Antibody mutations against a bacterial BamD-like protein

The target is a bacterial outer membrane lipoprotein BamD-like domain-containing protein, whose residues carry no prefix: MEGYLSKKEFRAFLEMGLARVAFMNKKWADAEQIYTRVVERYPDTSAAPEALYWRAVSHYKATNDHTVLGEVAEEFKQKYQDNIWAEKASVWGH

The starting antibody Fv, numbered sequentially along its heavy (H:) and light (L:) chains, is: VH: EVQLVESGGGLVQPGGSLRLSCAASGFTLSSYYIHWVRQAPGKGLEWVAYIRTSFGRISYADSVKGRFTISADTSKNTAYLQMNSLRAEDTAVYYCARGRGVSSLYRSFAYWGQGTLVTVSS VL: DIQMTQSPSSLSASVGDRVTITCRASQSIYDYVAWYQQKPGKAPKLLIYSADILYSGVPSRFSGSGSGTDFTLTISSLQPEDFATYYCQQGYSDPLTFGQGTKVEIK

The predicted pose of the binder on its target:
């Protein structure tokens, strides 16, 4: 079990690097896609909370729909409490 | 267990009205986008509307704008579709549906009700 | 509005066949595609979301691929319970739209 989680942690780490490159190149929808894969395929990894945060930012950048930020703040309350990314996302909430 | 149960379908004359209900259980309805999707007999699926009550978000398909009103009663954990000025082309099975998560990022429908049939005929 | 065009509209296949259904969006929708299976008299069931992610409880013979405008649902070895109608759906922008459906029938 622990070795399985280490392999998932490593795969998530690689995906986060690819997403960061896409994000830095302002390819917002591409970044969102990669962050989505981390959240959905590797939800138990340390990367998943960060991926959810940047997925929301990427979606906002791609669409100019700021509503996603507040909605993701609510999602953090359901998924990742007591996490630095939940704290960062909380500024989007009401 | 997440469940959605539609009711209120039936036979109505053109120009008439019906109100459909989508009773939710296993989750707090006001925290999710609730959608209506319809399917005319022998035809494909057509998205109709959604509501997200906590954020005041409502959207309608052009084919129903001005005639249909989506709403929710959070105390009853139920969404509604008020259908006015009904036309023959509104004949369909109406499903309510929900995504996997609370945000607008979840725009695929993981949970569906059984559907309720609306028939608009003279 | 974003149109989703499925191909083929219907197909006949035998148990064990590899079945491929395609869906084309009228503009880029990135990976905001879902696939559904529907049997007569039943609500649709989600198979794939985000273009290629298998929904919980869906058999591994189902897979999705594609990005941008061209998407594919594949059934690697068709089973008797897979005879149904399949729909793609875009979730990128309002209004949400479905393909017209692909009916998979027994040969």
């Amino acid at each position: 079990m622990e070795g399985y989680l280490s392999k998932k942690e490593f795969r998530a780490f690689l995906e986060m690097g690819l997403a960061r490159v896409a994000f830095m190149n302002k390819k917002w929808a591409d970044a969102e896609q990669i962050y989505t894969r981390v959240v959905e395929r590797y939800p138990d990894t340390s990367a998943a909370p960060e991926a959810l945060y940047w997925r929301a930012v990427s979606h906002y950048k791609a669409t100019n729909d700021h509503t996603v930020l507040g909605e993701v703040a609510e999602e953090f309350k359901q998924k990742y409490q007591d996490n630095i990314w939940a704290e960062k996302a909380s500024v989007w909430g009401h | 267990e997440v469940q959605l149960v539609e009711s209120g379908g039936g036979l109505v004359q053109p120009g008439g009205s019906l109100r459909l209900s989508c009773a939710a259980s296993g989750f707090t309805l006001s925290s999710y986008y609730i959608h209506w999707v319809r399917q005319a007999p022998g035809k494909g699926l057509e998205w109709v509307a959604y509501i997200r009550t906590s954020f005041g978000r409502i959207s309608y398909a052009d084919s129903v704008k001005g005639r249909f009103t989506i709403s929710a009663d959070t105390s009853k954990n139920t969404a509604y579709l008020q259908m006015n000025s009904l036309r023959a082309e509104d004949t369909a099975v109406y499903y309510c549906a929900r995504g996997r998560g609370v945000s607008s990022l979840y725009r695929s429908f993981a949970y569906w009700g059984q559907g309720t049939l609306v028939t608009v005929s003279s | 509005d974003i149109q989703m065009t499925q191909s083929p509209s219907s197909l006949s296949a035998s148990v064990g066949d590899r079945v491929t259904i395609t869906c084309r969006a009228s503009q880029s929708i990135y990976d905001y595609v879902a696939w559904y299976q529907q049997k007569p008299g039943k609500a649709p069931k989600l198979l794939i979301y985000s273009a290629d992610i298998l929904y919980s409880g869906v058999p591994s013979r189902f897979s999705g691929s594609g990005s941008g405008t061209d998407f594919t649902l594949t059934i690697s070895s068709l089973q008797p319970e897979d005879f149904a109608t399949y729909y793609c759906q875009q979730g990128y922008s309002d209004p949400l739209t479905f393909g017209q459906g692909t009916k998979v029938e027994i040969k």

All structures and outcomes here are computed predictions, and none comes from an experiment.

1. Problem: H:Arg57 forms a salt bridge with Asp65 and hydrogen-bonds to Thr67, while H:Tyr106 packs against Glu75 and hydrogen-bonds to Glu75 and Lys79. How does H:R57G + H:Y106F compare with the starting design, the initial reference? Solution: Predicted affinity decreases sharply, and the variant is dropped. No reliable binding pose emerges. Both mutations remove polar groups that engage the target, so either could be responsible.

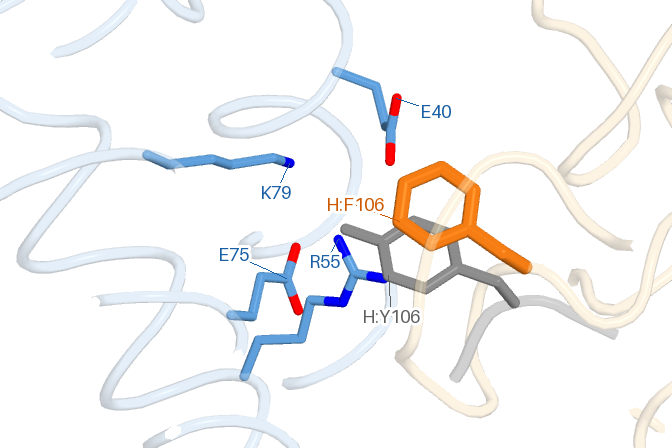
H:Y106F is overlaid on the reference pose near Glu75 and Lys79, with the old side chain gray, the new one orange and target residues blue. Only one of the repeated predictions is pictured each time, with dashes for its possible hydrogen bonds; the discussion ignores those that don't recur across predictions.

2. Problem: H:Tyr32, in CDR-H1, only grazes Gln78. What does H:Y32L do? Solution: It is predicted to be very harmful and is discarded. The variant has no dependable pose, which so faint a contact does not explain. The ring may support the antibody's own loops.

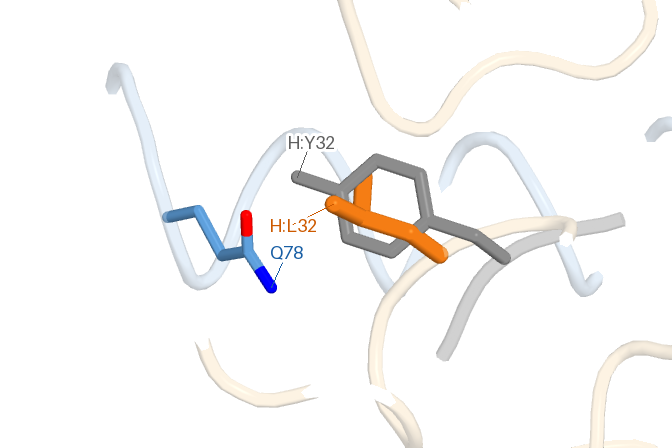
H:Y32L is shown with Gln78.

3. Problem: H:Ser104, in CDR-H3, hydrogen-bonds to Glu71 through its side chain and backbone. What follows from H:S104K? Solution: The variant is a better predicted binder and becomes the reference. Lysine keeps the backbone bond and reaches Asp65 to form a salt bridge, while contacts shift elsewhere. A long, positive side chain probably suits this acidic patch.

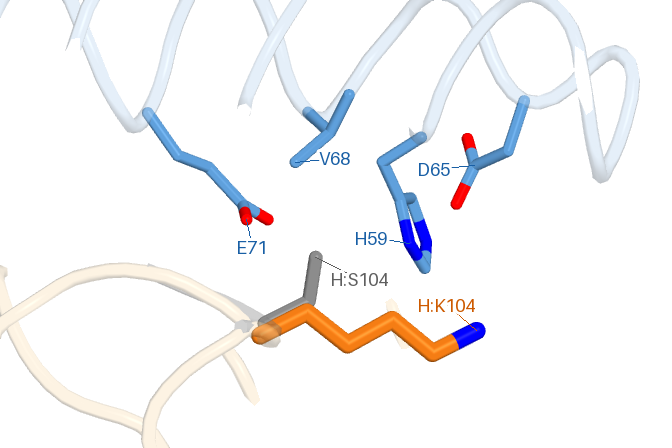
H:S104K is shown with His59, Asp65, Val68 and Glu71.

4. Problem: H:Tyr106 rests against Glu75 and hydrogen-bonds to Glu75 and Lys79. How does H:Y106R fare? Solution: It is predicted to destabilize the complex severely, so tyrosine stays. No credible pose is found. Arginine could pair with a glutamate, but it lacks the aromatic ring and may be repelled by Lys79.

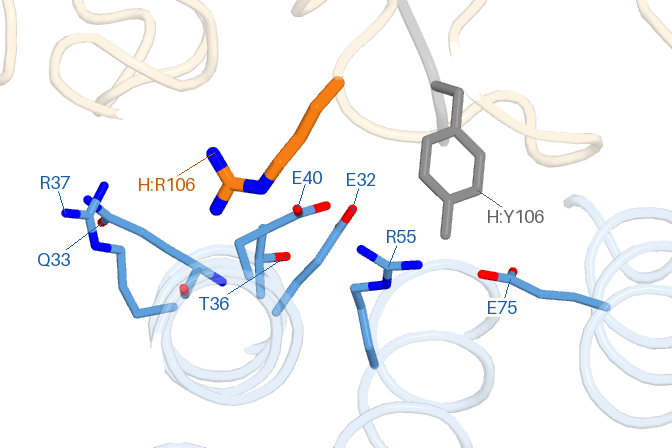
H:Y106R is overlaid on the reference pose near Glu40, Arg55 and Glu75.

5. Problem: H:Leu105 packs against Arg55, His59 and Val68, and L:Asp52 forms a salt bridge with Arg41. What is the effect of H:L105D + L:D52E? Solution: The pair is predicted to be highly damaging and is dropped. The complex cannot be modelled with confidence. Placing a charge in leucine's packing site seems costlier than lengthening an acid, though the two are not separated.

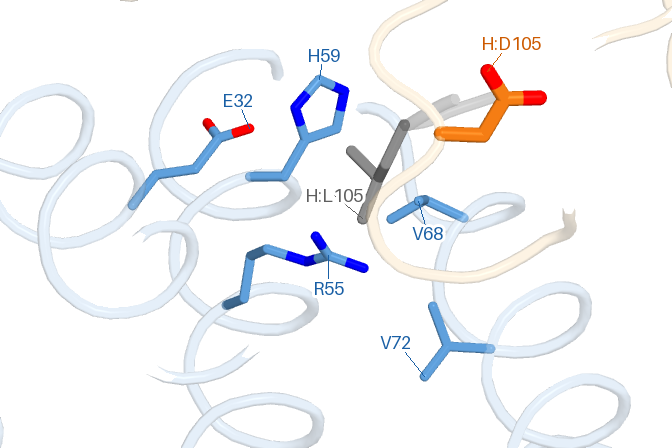
H:L105D is overlaid on the reference pose near Arg55, His59 and Val68.

6. Problem: H:Arg100 forms a salt bridge with Glu40, and L:Asp31, in CDR-L1, brushes Gln33 and Arg37. What does H:R100K + L:D31V do? Solution: Predicted affinity increases, making this variant the reference. Lysine preserves the salt bridge and valine packs against Gln33, although H:Arg57 loses its bonds to Asp65 and Thr67. Trading a poorly paired charge for nonpolar contact may help, but neither mutation is tested alone.

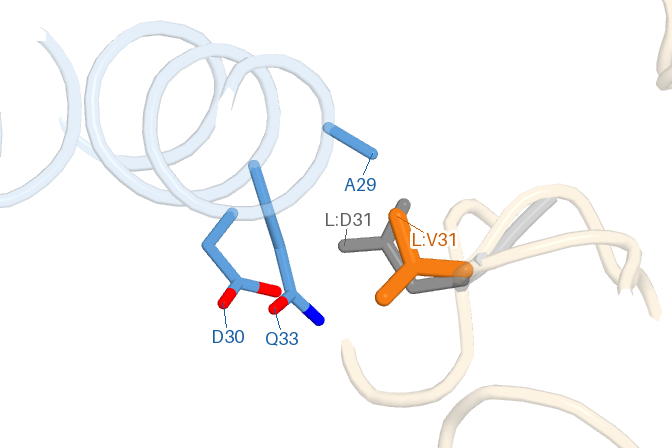
L:D31V is shown with Ala29, Asp30 and Gln33, with the old binder overlaid on the new pose.

7. Problem: H:Lys100 pairs with Glu40, while L:Leu96, in CDR-L3, has no stable target contact. What follows from H:K100R + L:L96Y? Solution: The combination is predicted to be advantageous and becomes the reference. The restored arginine still pairs with Glu40, and the tyrosine makes no lasting target contact. H:Arg107 gains a salt bridge to Glu32, and Asp65 switches partner from H:Lys104 to H:Arg57. The tyrosine might act indirectly by positioning CDR-H3, but its contribution is not isolated.

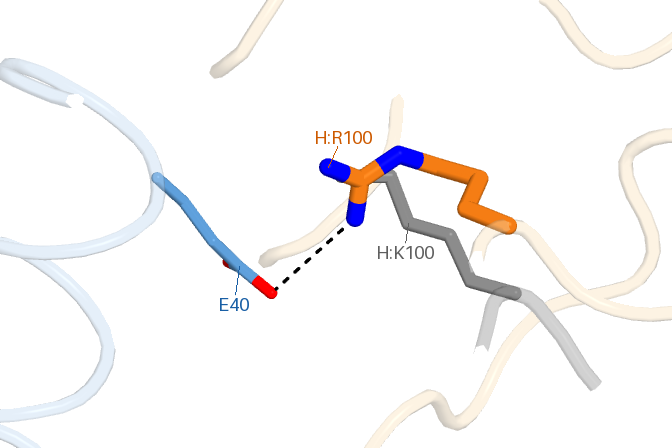
H:K100R is shown with Glu40.

8. Problem: H:Phe55, in CDR-H2, lies against Thr67, Gly70 and Glu71. How does H:F55G fare? Solution: It is predicted to be harmless but brings no clear gain, so the reference stands. Glycine loses the ring's contacts, while H:Arg52 now packs against Glu71. Either the ring adds little or the arginine compensates.

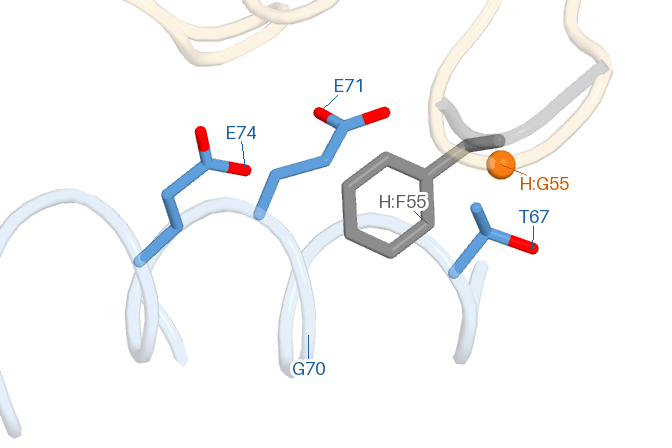
H:F55G is shown with Thr67, Gly70, Glu71 and Glu74.

9. Problem: H:Val102 packs against Glu75, and L:Tyr32 against Gln33 and Thr36. What is the effect of H:V102T + L:Y32G? Solution: This is a much poorer predicted binder and is set aside. Threonine hardly reaches Glu75, glycine makes no stable contact, and L:Ser50 loses its hydrogen bond to Glu40. Reduced packing at either mutated site could account for the decline.

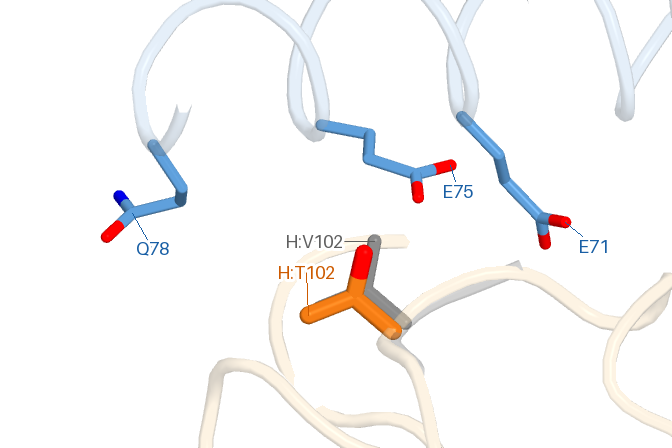
H:V102T is shown with Glu71, Glu75 and Gln78.

10. Problem: H:Val102 sits against Glu75, and H:Leu105 against Arg55, His59 and Val68. What does H:V102T + H:L105Y do? Solution: Predicted affinity decreases steeply, and neither mutation is kept. Threonine only skims Glu75 and Gln78. Tyrosine gives up Val68, packs against Glu32, Arg55 and His59, and hydrogen-bonds to Thr36, while H:Tyr106 loses its bond to Lys79. The larger ring may displace the loop, though threonine could share the blame.

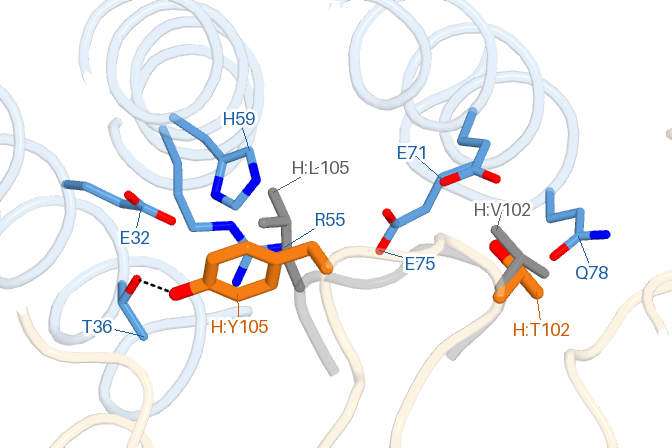
H:V102T + H:L105Y is shown with Glu32, Thr36, Arg55, His59 and Glu75.

11. Problem: H:Arg52, in CDR-H2, forms a salt bridge with Glu74. What follows from H:R52G? Solution: It is predicted to be tolerated, with about the same affinity, and the reference keeps arginine. The salt bridge disappears without replacement. It may be worth little because water can satisfy both charges almost as well.

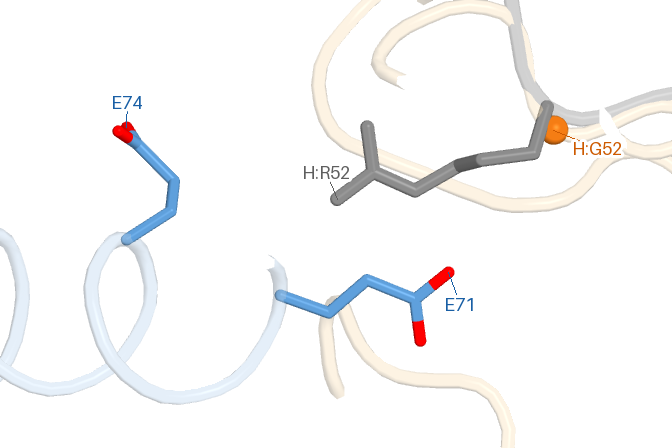
H:R52G is shown with Glu71 and Glu74.

12. Problem: H:Tyr33 packs against and hydrogen-bonds to Glu71, while L:Ala51 grazes Arg37. How does H:Y33R + L:A51V fare? Solution: The pair is predicted to be harmful and is dropped. Arginine scarcely meets Glu71 despite its opposite charge, and valine still only grazes Arg37. Losing the tyrosine's contacts is the likelier cause, though it is not isolated.

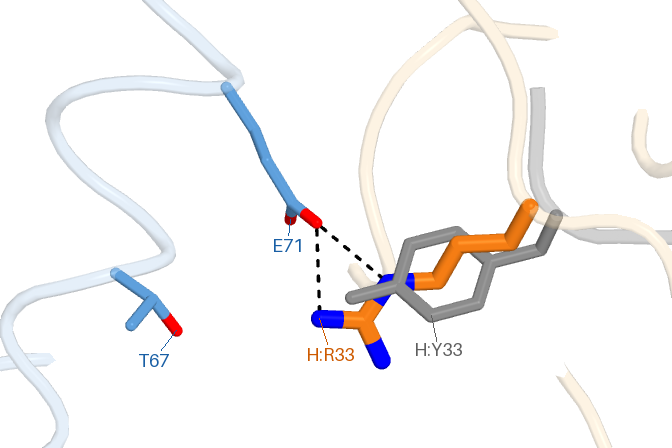
H:Y33R is shown with Thr67 and Glu71.

13. Problem: H:Val102 and H:Tyr106 both pack against Glu75, and the tyrosine hydrogen-bonds to Glu75 and Lys79. What is the effect of H:V102L + H:Y106R? Solution: The mutations are predicted to destabilize the complex greatly and are discarded. No trustworthy pose results. H:Y106R behaved this way alone in variant 4, so little can be inferred about the leucine.

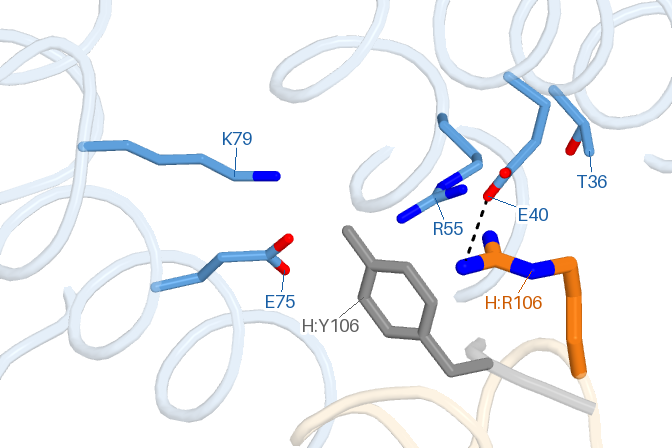
H:Y106R is shown with Arg55, Glu75 and Lys79.

14. Problem: H:Arg107 forms a salt bridge with Glu32, and L:Ser50, in CDR-L2, hydrogen-bonds to Glu40. What does H:R107S + L:S50I do? Solution: The variant is a poorer predicted binder, so the reference stands. The new serine has no stable target contact, and isoleucine packs against Thr36 instead of bonding to Glu40. L:Tyr32 and L:Tyr49 gain hydrogen bonds to Glu32 and Glu40, respectively, but apparently do not make up for the losses.

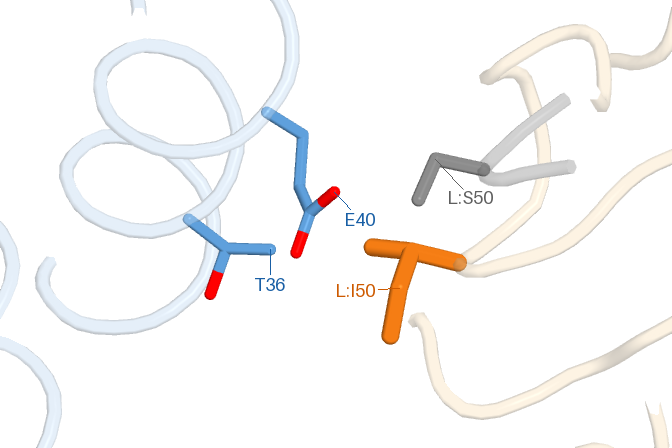
L:S50I is shown with Thr36 and Glu40.

15. Problem: H:Leu105 nestles among Arg55, His59 and Val68. What follows from H:L105Y alone? Solution: It is predicted to be very damaging, and leucine stays. Tyrosine touches Arg55 and Val68 but leaves His59 and engages Glu32, which loses its salt bridge with H:Arg107. The site seems to fit leucine better than a bulky, polar ring, and this mutation could suffice to explain variant 10.

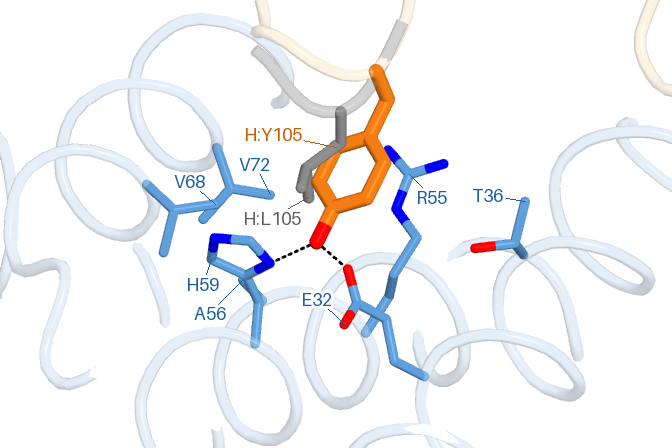
H:L105Y is shown with Glu32, Arg55, His59 and Val68.

16. Problem: H:Tyr106 packs against Glu75 and hydrogen-bonds to Glu75 and Lys79. How does H:Y106F fare alone? Solution: Predicted affinity decreases greatly, so the mutation is dropped. Phenylalanine still packs against Glu75 but cannot make the hydrogen bonds. The hydroxyl therefore appears crucial, and its removal may also explain variant 1.

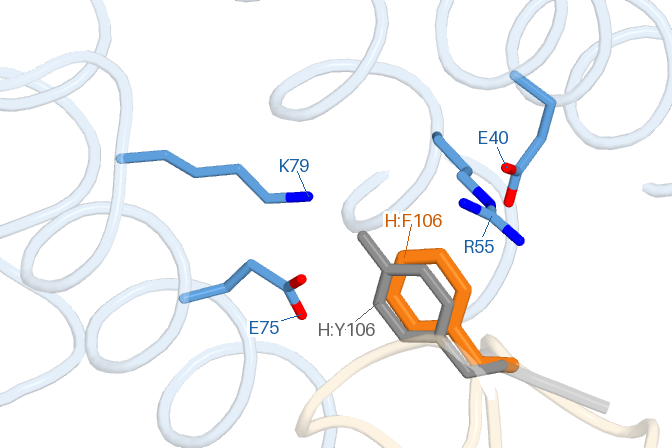
H:Y106F is shown with Glu40, Arg55, Glu75 and Lys79.

17. Problem: H:Tyr106 engages Glu75 and Lys79, while L:Ser50 hydrogen-bonds to Glu40. What is the effect of H:Y106P + L:S50D? Solution: The pair is predicted to be severely harmful and is discarded. No convincing pose is obtained. Proline removes the ring and hydroxyl and may distort CDR-H3, while aspartate could repel Glu40.

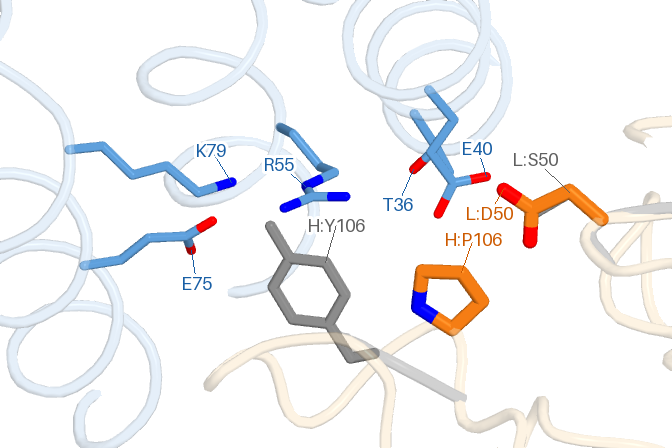
H:Y106P + L:S50D is overlaid on the reference pose near Glu40, Glu75 and Lys79.

The best design is variant 7, a far better predicted binder than the start, with a confidently modelled interface. Its net mutations are H:S104K + L:D31V + L:L96Y, and its sequence is: VH: EVQLVESGGGLVQPGGSLRLSCAASGFTLSSYYIHWVRQAPGKGLEWVAYIRTSFGRISYADSVKGRFTISADTSKNTAYLQMNSLRAEDTAVYYCARGRGVSKLYRSFAYWGQGTLVTVSS VL: DIQMTQSPSSLSASVGDRVTITCRASQSIYVYVAWYQQKPGKAPKLLIYSADILYSGVPSRFSGSGSGTDFTLTISSLQPEDFATYYCQQGYSDPYTFGQGTKVEIK

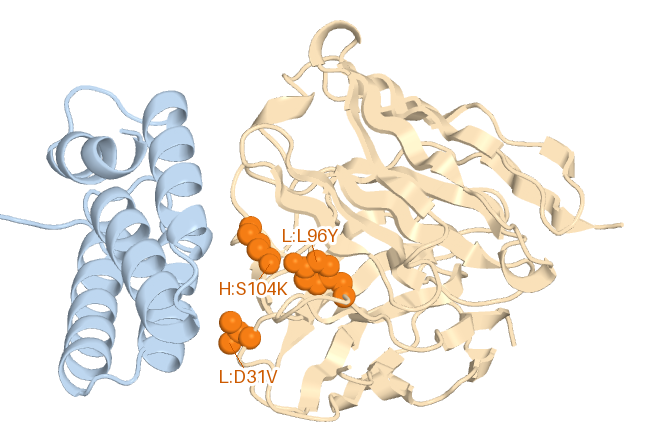
The final complex shows the target in pale blue, the binder in pale orange and the side chains that differ from the start as orange spheres.

Against this largely helical, acidic surface, the predictions most clearly favor a CDR-H3 with H:Tyr106 bonding to Glu75 and Lys79, and aliphatic H:Leu105 fitting among Arg55, His59 and Val68. They prefer lysine to serine at H:104, although its Asp65 salt bridge does not persist in the final model. They also favor keeping H:Tyr32 despite its minimal target contact.

Paired mutations give weaker support to arginine or lysine at H:100 for Glu40, H:Arg107 for Glu32, H:Tyr33 for Glu71, a small hydrogen-bonding residue at L:50, packing by H:Val102, L:Val31 and L:Tyr32, and tyrosine at L:96. H:Arg52 and H:Phe55 each appear dispensable individually.

The predictions argue against replacing H:Tyr106, even with phenylalanine, against a bulky ring or probably an acid at H:105, and against adding positive charge at the expense of a well-placed tyrosine.